# Nanobody substitutions at the interface with Asgard elongation factor 1-beta

The target is elongation factor 1-beta from the Asgard group.

Target sequence: MGDKRLMAIMKVLPEGTEVDLDKLQENIIKSLPDKFEVIKETFKREYVAFGLEALQFRVFCPDYEGITDELEDLLNKIPNVQRSEMLMMSVTKL

Starting nanobody, numbered sequentially rather than by an antibody scheme: QVQLQESGGGLVQAGGSLRLSCAASGSGFRIIAMGWYRQAPGKEREFVAAISSGGKTNYADSVKGRFTISRDNAKNTVYLQMNSLKPEDTAVYYCAVLPSSSLDYLYWGQGTQVTVSS

Here is the predicted structure of the unmutated complex.
Amino acid sequence: MGDKRLMAIMKVLPEGTEVDLDKLQENIIKSLPDKFEVIKETFKREYVAFGLEALQFRVFCPDYEGITDELEDLLNKIPNVQRSEMLMMSVTKL
Amino acid sequence: QVQLQESGGGLVQAGGSLRLSCAASGSGFRIIAMGWYRQAPGKEREFVAAISSGGKTNYADSVKGRFTISRDNAKNTVYLQMNSLKPEDTAVYYCAVLPSSSLDYLYWGQGTQVTVSS
């Protein structure tokens, strides 16, 4: 609960090739609580394996203990998400 | 720290069948997706089939209807049933695994040779 925020780079793997990544992107933005500020312009697609592409994006998070696990758990609960992973996190000055 | 043990390759006549297996072992990991790639001499490695942790399957167009992928999560084992084999299916078949520890890379088996004679 400070004045600092974290910026995370997240990667989200869909459950299968039939998943509409545009709709998944919209669902990510809609489903996260307001304390997470998704940077919509940072969404990109990255090939992973097995014919699957993942969504990668940046998100501002509050700086408190357990925030990483909370964000990953929230993303993992979104329909059609197979797995989420935090690639990087840095402290950002507001 | 994933170890993959492939088996089931061999020589078979066109129209025949083979069943490949790949058992994943190691400590401190969970497997998200498992699958198979193949590489024929002088060609690039190509995707064949995969199965997600939730059981969703994906196949290359060249094998749809002939190959079936399945997994036994209790044994961390993936199977590839290959029916109606053609000479063009001749390749080294590689097991590949996407572990929970990272979405950035696959672990690969050593490969098993499949040879389909006419």
């Amino acid at each position: 609960m400070g004045d600092k925020r974290l910026m995370a780079i997240m990667k989200v793997l869909p459950e299968g090739t039939e998943v509409d990544l545009d709709k998944l992107q919209e669902n990510i933005i809609k489903s996260l609580p307001d304390k997470f500020e998704v940077i919509k312009e940072t969404f990109k697609r990255e090939y992973v394996a097995f014919g699957l592409e993942a969504l990668q994006f940046r998100v501002f998070c509050p700086d408190y203990e357990g925030i990483t696990d909370e964000l990953e758990d929230l993303l993992n609960k979104i329909p059609n998400v197979q797995r989420s992973e935090m690639l990087m996190m840095s402290v950002t000055k507001l | 720290q994933v170890q993959l043990q492939e088996s089931g390759g061999g020589l078979v006549q066109a129209g025949g069948s083979l069943r490949l297996s790949c058992a994943a072992s190691g400590s401190g990991f969970r497997i998200i997706a498992m699958g198979w790639y193949r590489q024929a001499p002088g060609k690039e490695r190509e995707f064949v089939a995969a199965i997600s942790s939730g059981g969703k399957t994906n196949y290359a167009d060249s094998v749809k209807g002939r190959f079936t992928i399945s997994r036994d999560n209790a044994k961390n084992t993936v199977y590839l049933q290959m029916n109606s084999l053609k000479p063009e299916d001749t390749a080294v078949y590689y097991c590949a695994v996407l572990p929970s520890s990272s979405l950035d890379y696959l672990y690969w088996g050593q490969g098993t040779q499949v040879t389909v004679s006419s």

All structures and binding outcomes described here come from computation, not measurement.

## CDR3 position 98 and CDR2 position 52

Step 1, L98F in CDR3, gives a large predicted loss against the starting design. The leucine rests against target V48, whereas the phenylalanine variant has no reliable placement on the target. A rigid ring may fit this spot poorly, and the starting design remains the baseline.

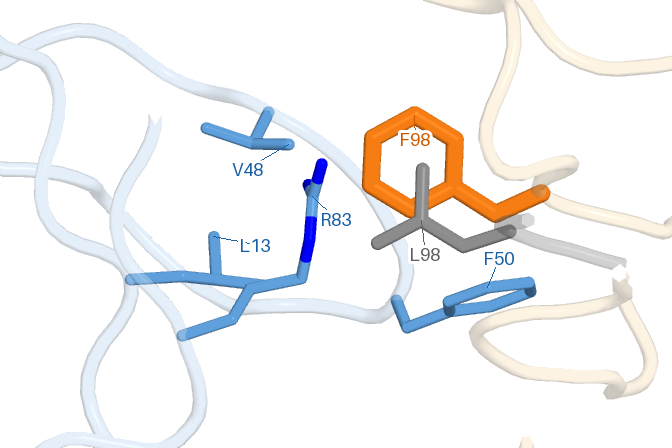
L98F is shown with target L13, V48, F50 and R83, with the old side chain gray, the new one orange and target residues blue. Here and below, any dashes link polar atoms that lie close in one sampled model; the text counts only contacts that most of the models share.

In step 2, S52Y in CDR2 is predicted to stabilize the complex. The serine hydrogen-bonds to target E15 and touches Q82. The tyrosine instead lies against target G16 and L52 and hydrogen-bonds to the backbone of F50. Nearby, binder S53 adds a hydrogen bond to target Q82, and binder K56 packs against target E18. The ring probably covers surface that serine cannot reach. S52Y enters the baseline.

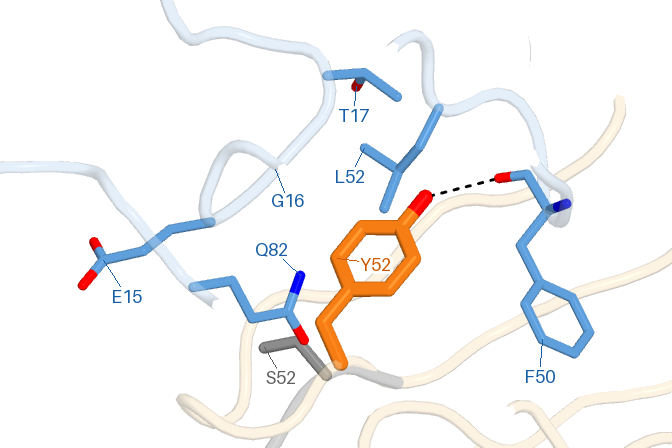
S52Y is shown with target E15, G16, T17, F50, L52 and Q82.

Step 3 repeats L98F on this new baseline, and predicted binding is again sharply reduced. The leucine's contact with target V48 gives way to an uncertain binding mode, so Y52 does not rescue the substitution. L98 stays.

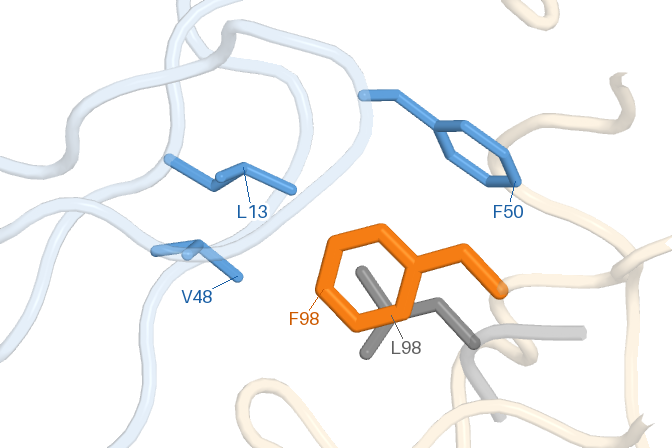
L98F is shown with target L13, V48 and F50.

With Y52F in step 4, predicted binding is essentially unchanged. Phenylalanine cannot hydrogen-bond to the backbone of target F50, but it keeps the G16 and L52 contacts and adds packing with T17 and F50. Binder I32 reaches target L13, while binder S53 loses its backbone hydrogen bond to target Q82. The ring therefore seems to matter more than the hydroxyl. The baseline keeps Y52.

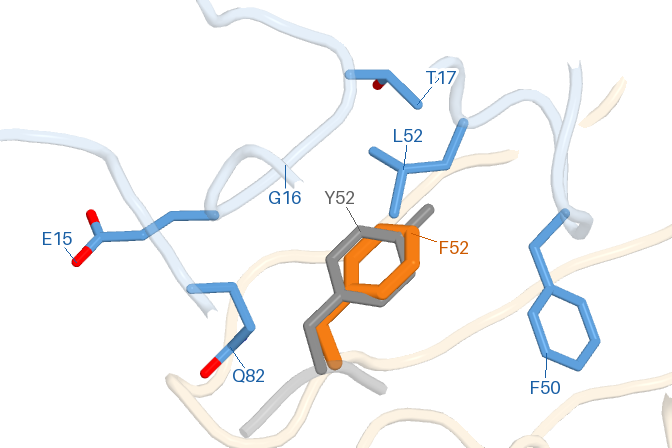
Y52F is shown with target E15, G16, T17, F50, L52 and Q82.

Step 5, L98W, is inferior by the score. Where leucine contacts only target V48, tryptophan spreads across L13, V48, A49, F50 and L52. However, binder R30 and I32 lose their proximity to target R83, and the backbone hydrogen bond from binder S53 to target Q82 disappears. The indole may gain its contacts by displacing neighboring loops. Size alone cannot explain this position, since the smaller phenylalanine fares worse. L98 is retained.

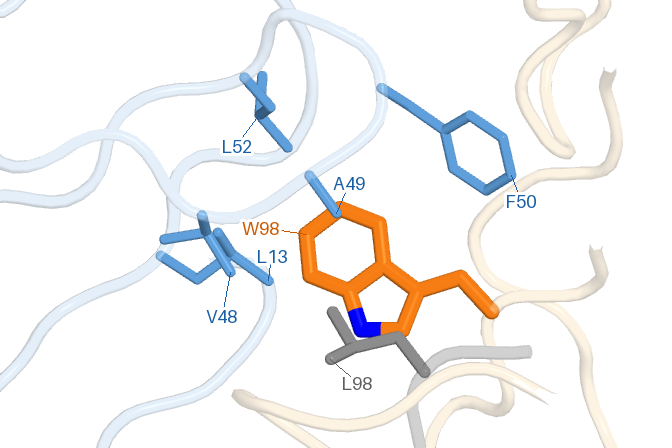
L98W is shown with target L13, V48, A49, F50 and L52.

## The target strands and the surroundings of F50

In step 6, L103Y in CDR3 is predicted to destabilize the complex severely. The leucine sits among target K11, L13, R83 and E85, and its backbone hydrogen-bonds to E85. No dependable arrangement emerges with tyrosine. Leucine's shape plausibly suits a site lined by L13 and the aliphatic stems of charged residues, so it remains in the baseline.

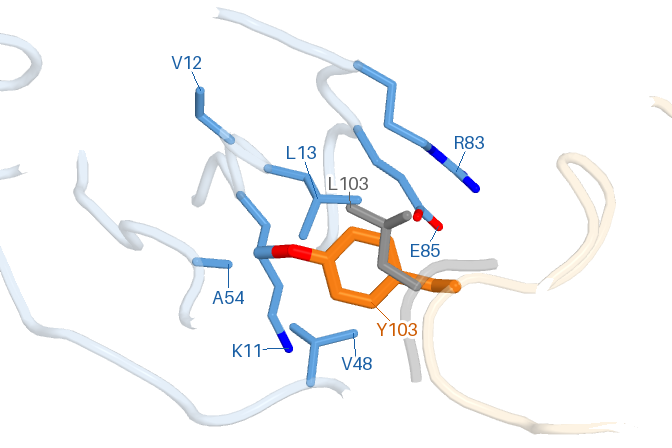
L103Y is shown with target K11, V12, L13, V48, A54, R83 and E85.

Step 7 combines M34D and G35A in CDR1 with K56R in CDR2, for a large predicted loss. In the baseline, M34 and G35 only graze target F50, while K56 forms salt bridges with target E15 and E18. The variant cannot be docked with confidence. Position 34 usually points into the nanobody core, where aspartate would be costly, but the effects of the three substitutions cannot be separated. None is kept.

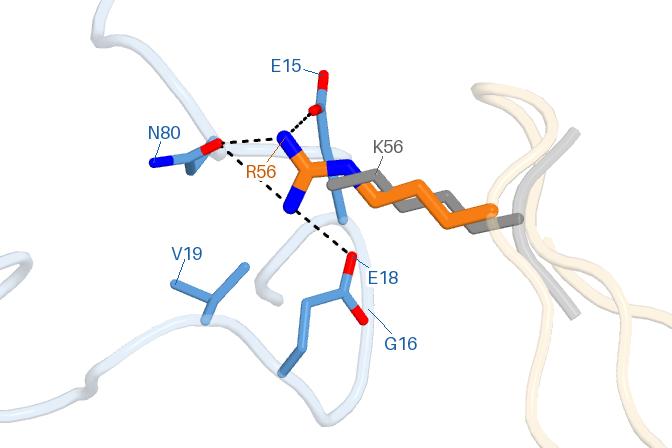
K56R is shown with target E15, G16, E18, V19 and N80.

The CDR3 substitution L106E, in step 8, makes the modelled interaction much weaker. Leucine covers target A49 and F50, and with glutamate the placement becomes unreliable. A carboxylate on this nonpolar patch would probably shed water without finding a compensating partner. L106 stays.

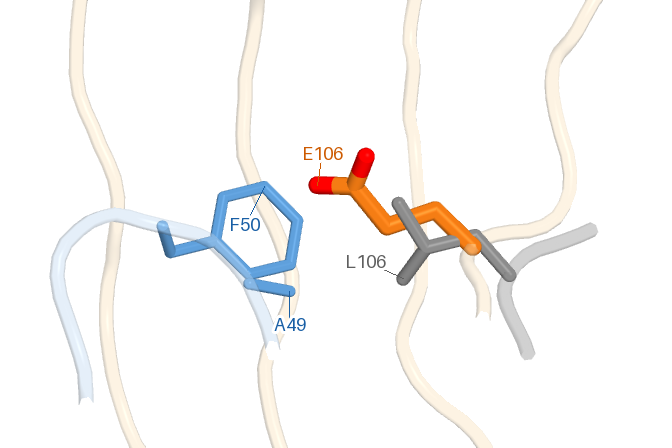
L106E is shown with target A49 and F50.

Step 9, D104S in CDR3, yields a predicted gain. The aspartate's salt bridge with target K11 is lost, and serine only brushes K11, E85 and L87, while binder L103 gains contact with target S84. One possibility is that a small neutral residue avoids repulsion from target E85 and lets the loop settle against the strand. The baseline takes up D104S.

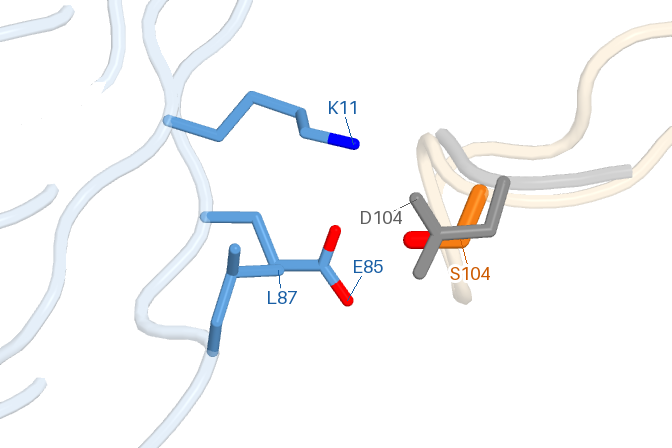
D104S is shown with target K11, E85 and L87.

Step 10 introduces R30S in CDR1 with L98I and P99A in CDR3, and predicted binding is improved. R30 lies near the equally positive target R83, whereas serine makes no lasting contact. Position 98 shifts its packing from target V48 to F50, and neither proline nor alanine at 99 consistently touches the target. Relief of repulsion, a better aliphatic fit or altered loop flexibility could each contribute, but no variant isolates them. All three join the baseline.

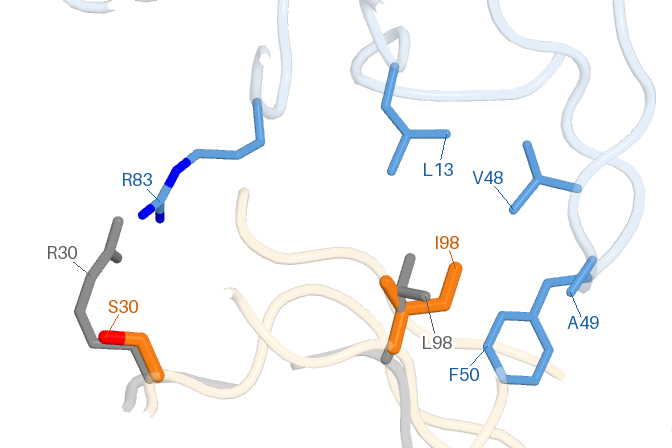
L98I and R30S are shown with target L13, V48, A49, F50 and R83.

## CDR2 and its neighbors in CDR1 and CDR3

In step 11, S53I, V97I and L106T together are far inferior by the score. Isoleucine at 53 preserves packing and the backbone hydrogen bond with target Q82 but cannot make serine's side-chain bond. Position 97 remains marginal to target F50. Threonine at 106 scarcely reaches target A49 and loses F50, and binder K56 stops packing against target E15. Both polar and nonpolar losses may contribute, and the baseline stands.

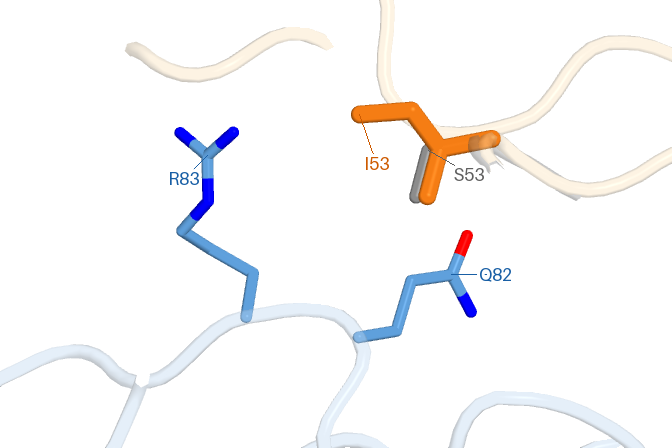
S53I is shown with target Q82 and R83.

Step 12 brings together K56Y, A96R and I98V, which are predicted to destabilize the complex greatly. In the baseline, K56 pairs with target E15 and E18, and A96 and I98 contact target F50. The variant has no well-defined binding mode. Tyrosine cannot form those salt bridges, and arginine puts bulk and charge beside F50, though the responsibility of each substitution is unresolved. All three are dropped.

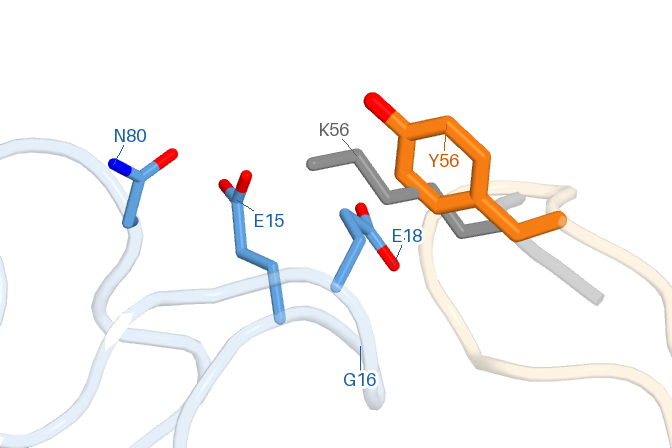
K56Y is shown with target E15, G16, E18 and N80.

With Y52R in step 13, predicted binding is strongly reduced. Arginine hydrogen-bonds to the backbone of target E15 but gives up tyrosine's contacts with G16, L52 and F50. Binder S53 loses its packing and backbone bond with target Q82, and binder K56 loses packing with target E15. New contacts from binder Y37 to target Y47 and binder I98 to target A49 do not compensate. The result supports a preference for an aromatic ring here, and Y52 stays.

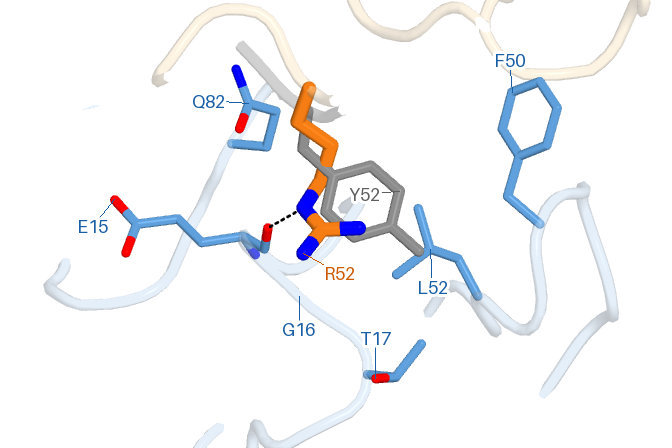
Y52R is shown with target E15, G16, T17, F50, L52 and Q82.

Step 14, comprising S53L, S100G and L106F, produces a large predicted loss. As with isoleucine, leucine at 53 retains packing and the backbone bond with target Q82 but lacks the side-chain hydrogen bond. Glycine at 100 loses a faint contact with target R83, phenylalanine at 106 still covers target A49 and F50, and binder S102 gains a hydrogen bond to target E85. These modest changes do not readily explain so large a loss. The set is not adopted.

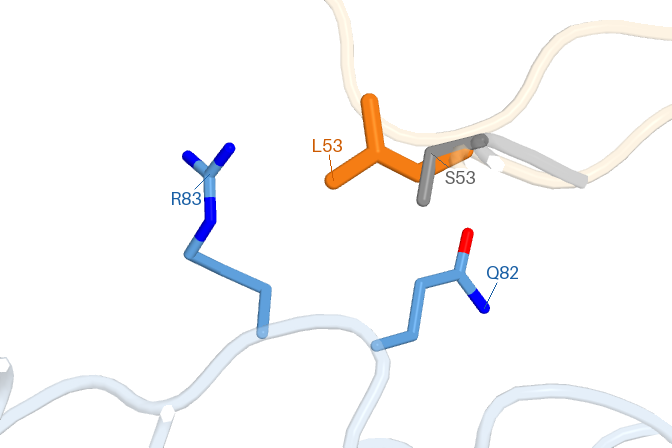
S53L is shown with target Q82 and R83.

In step 15, A33V in CDR1 leaves the modelled interaction about as strong as before. Both residues contact target F50. Binder Y52 gains packing with target T17, while binder K56 and L106 lose packing with target E15 and F50, respectively. The larger side chain appears merely to redistribute contacts, and the baseline keeps A33.

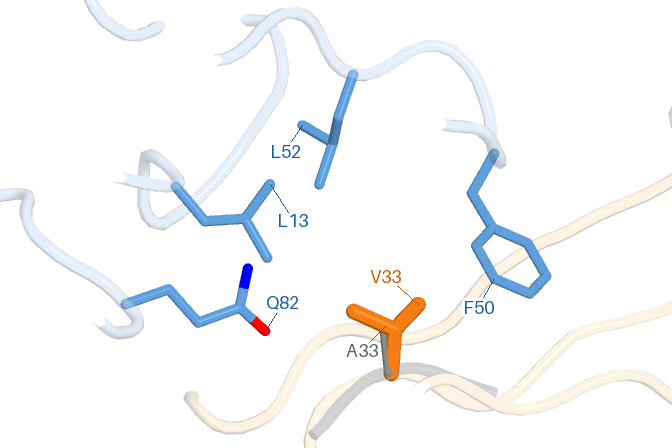
A33V is shown with target L13, F50, L52 and Q82.

Step 16 combines Y52D, K56R and L103I, and the modelled interaction gets far weaker. The substitutions affect the ring over target G16 and L52, the lysine paired with target E15 and E18, and the leucine against target L13 and R83–E85. No trustworthy complex results. Aspartate removes the ring and brings negative charge near an acidic loop, a plausible but unisolated cause. K56R is never tested alone, so its own effect is unknown. The baseline is unchanged.

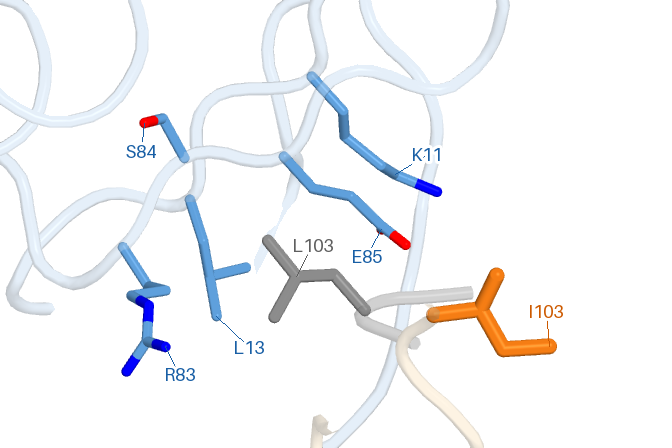
L103I, with the variant superimposed on the earlier design's pose, is shown with target K11, L13, R83, S84 and E85.

## The resulting interface

The best design is the baseline from step 10, carrying R30S, S52Y, L98I, P99A and D104S. Its predicted binding is far better than that of the starting nanobody, and its interface is modelled with confidence.

Final sequence: QVQLQESGGGLVQAGGSLRLSCAASGSGFSIIAMGWYRQAPGKEREFVAAIYSGGKTNYADSVKGRFTISRDNAKNTVYLQMNSLKPEDTAVYYCAVIASSSLSYLYWGQGTQVTVSS

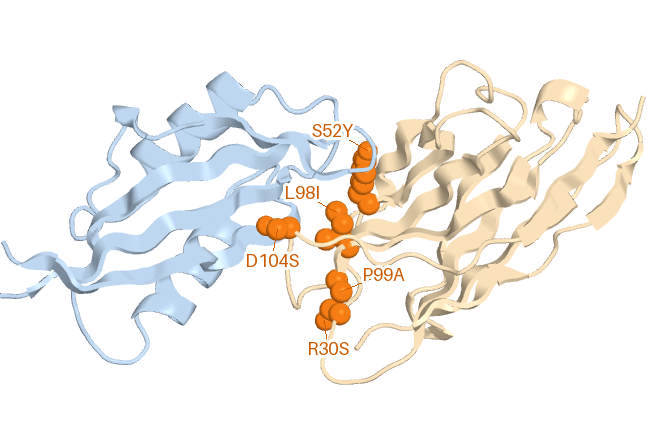
The whole final complex is shown with the target pale blue, the binder pale orange and side chains that differ from the start as orange spheres.

The predictions favor a nonpolar enclosure for target F50, supplied by binder A33, Y37, F47, A50, A96, I98 and L106. Binder Y37, Y52 and N58 also hydrogen-bond to that residue's backbone. Small side chains at 33 and 96 and aliphatic ones at 98 and 106 suit this arrangement, while aromatics at 98 and glutamate at 106 are disfavored.

Beside the target's E15–E18 loop, the predictions favor tyrosine or phenylalanine at binder position 52 over serine or arginine. Binder K56 complements the two glutamates, and binder S53 hydrogen-bonds to target Q82, although substitutions at these two positions are tested only in combination.

Along the target strands, the preferred design has binder I32 against target Q82 and R83, and leucine rather than tyrosine at 103, with its backbone bonded to target E85. Neutral serine at 104, which hydrogen-bonds to target K11 in the final model, is favored over aspartate. Avoiding positive charge near target R83 is also consistent with the predictions, though less firmly supported.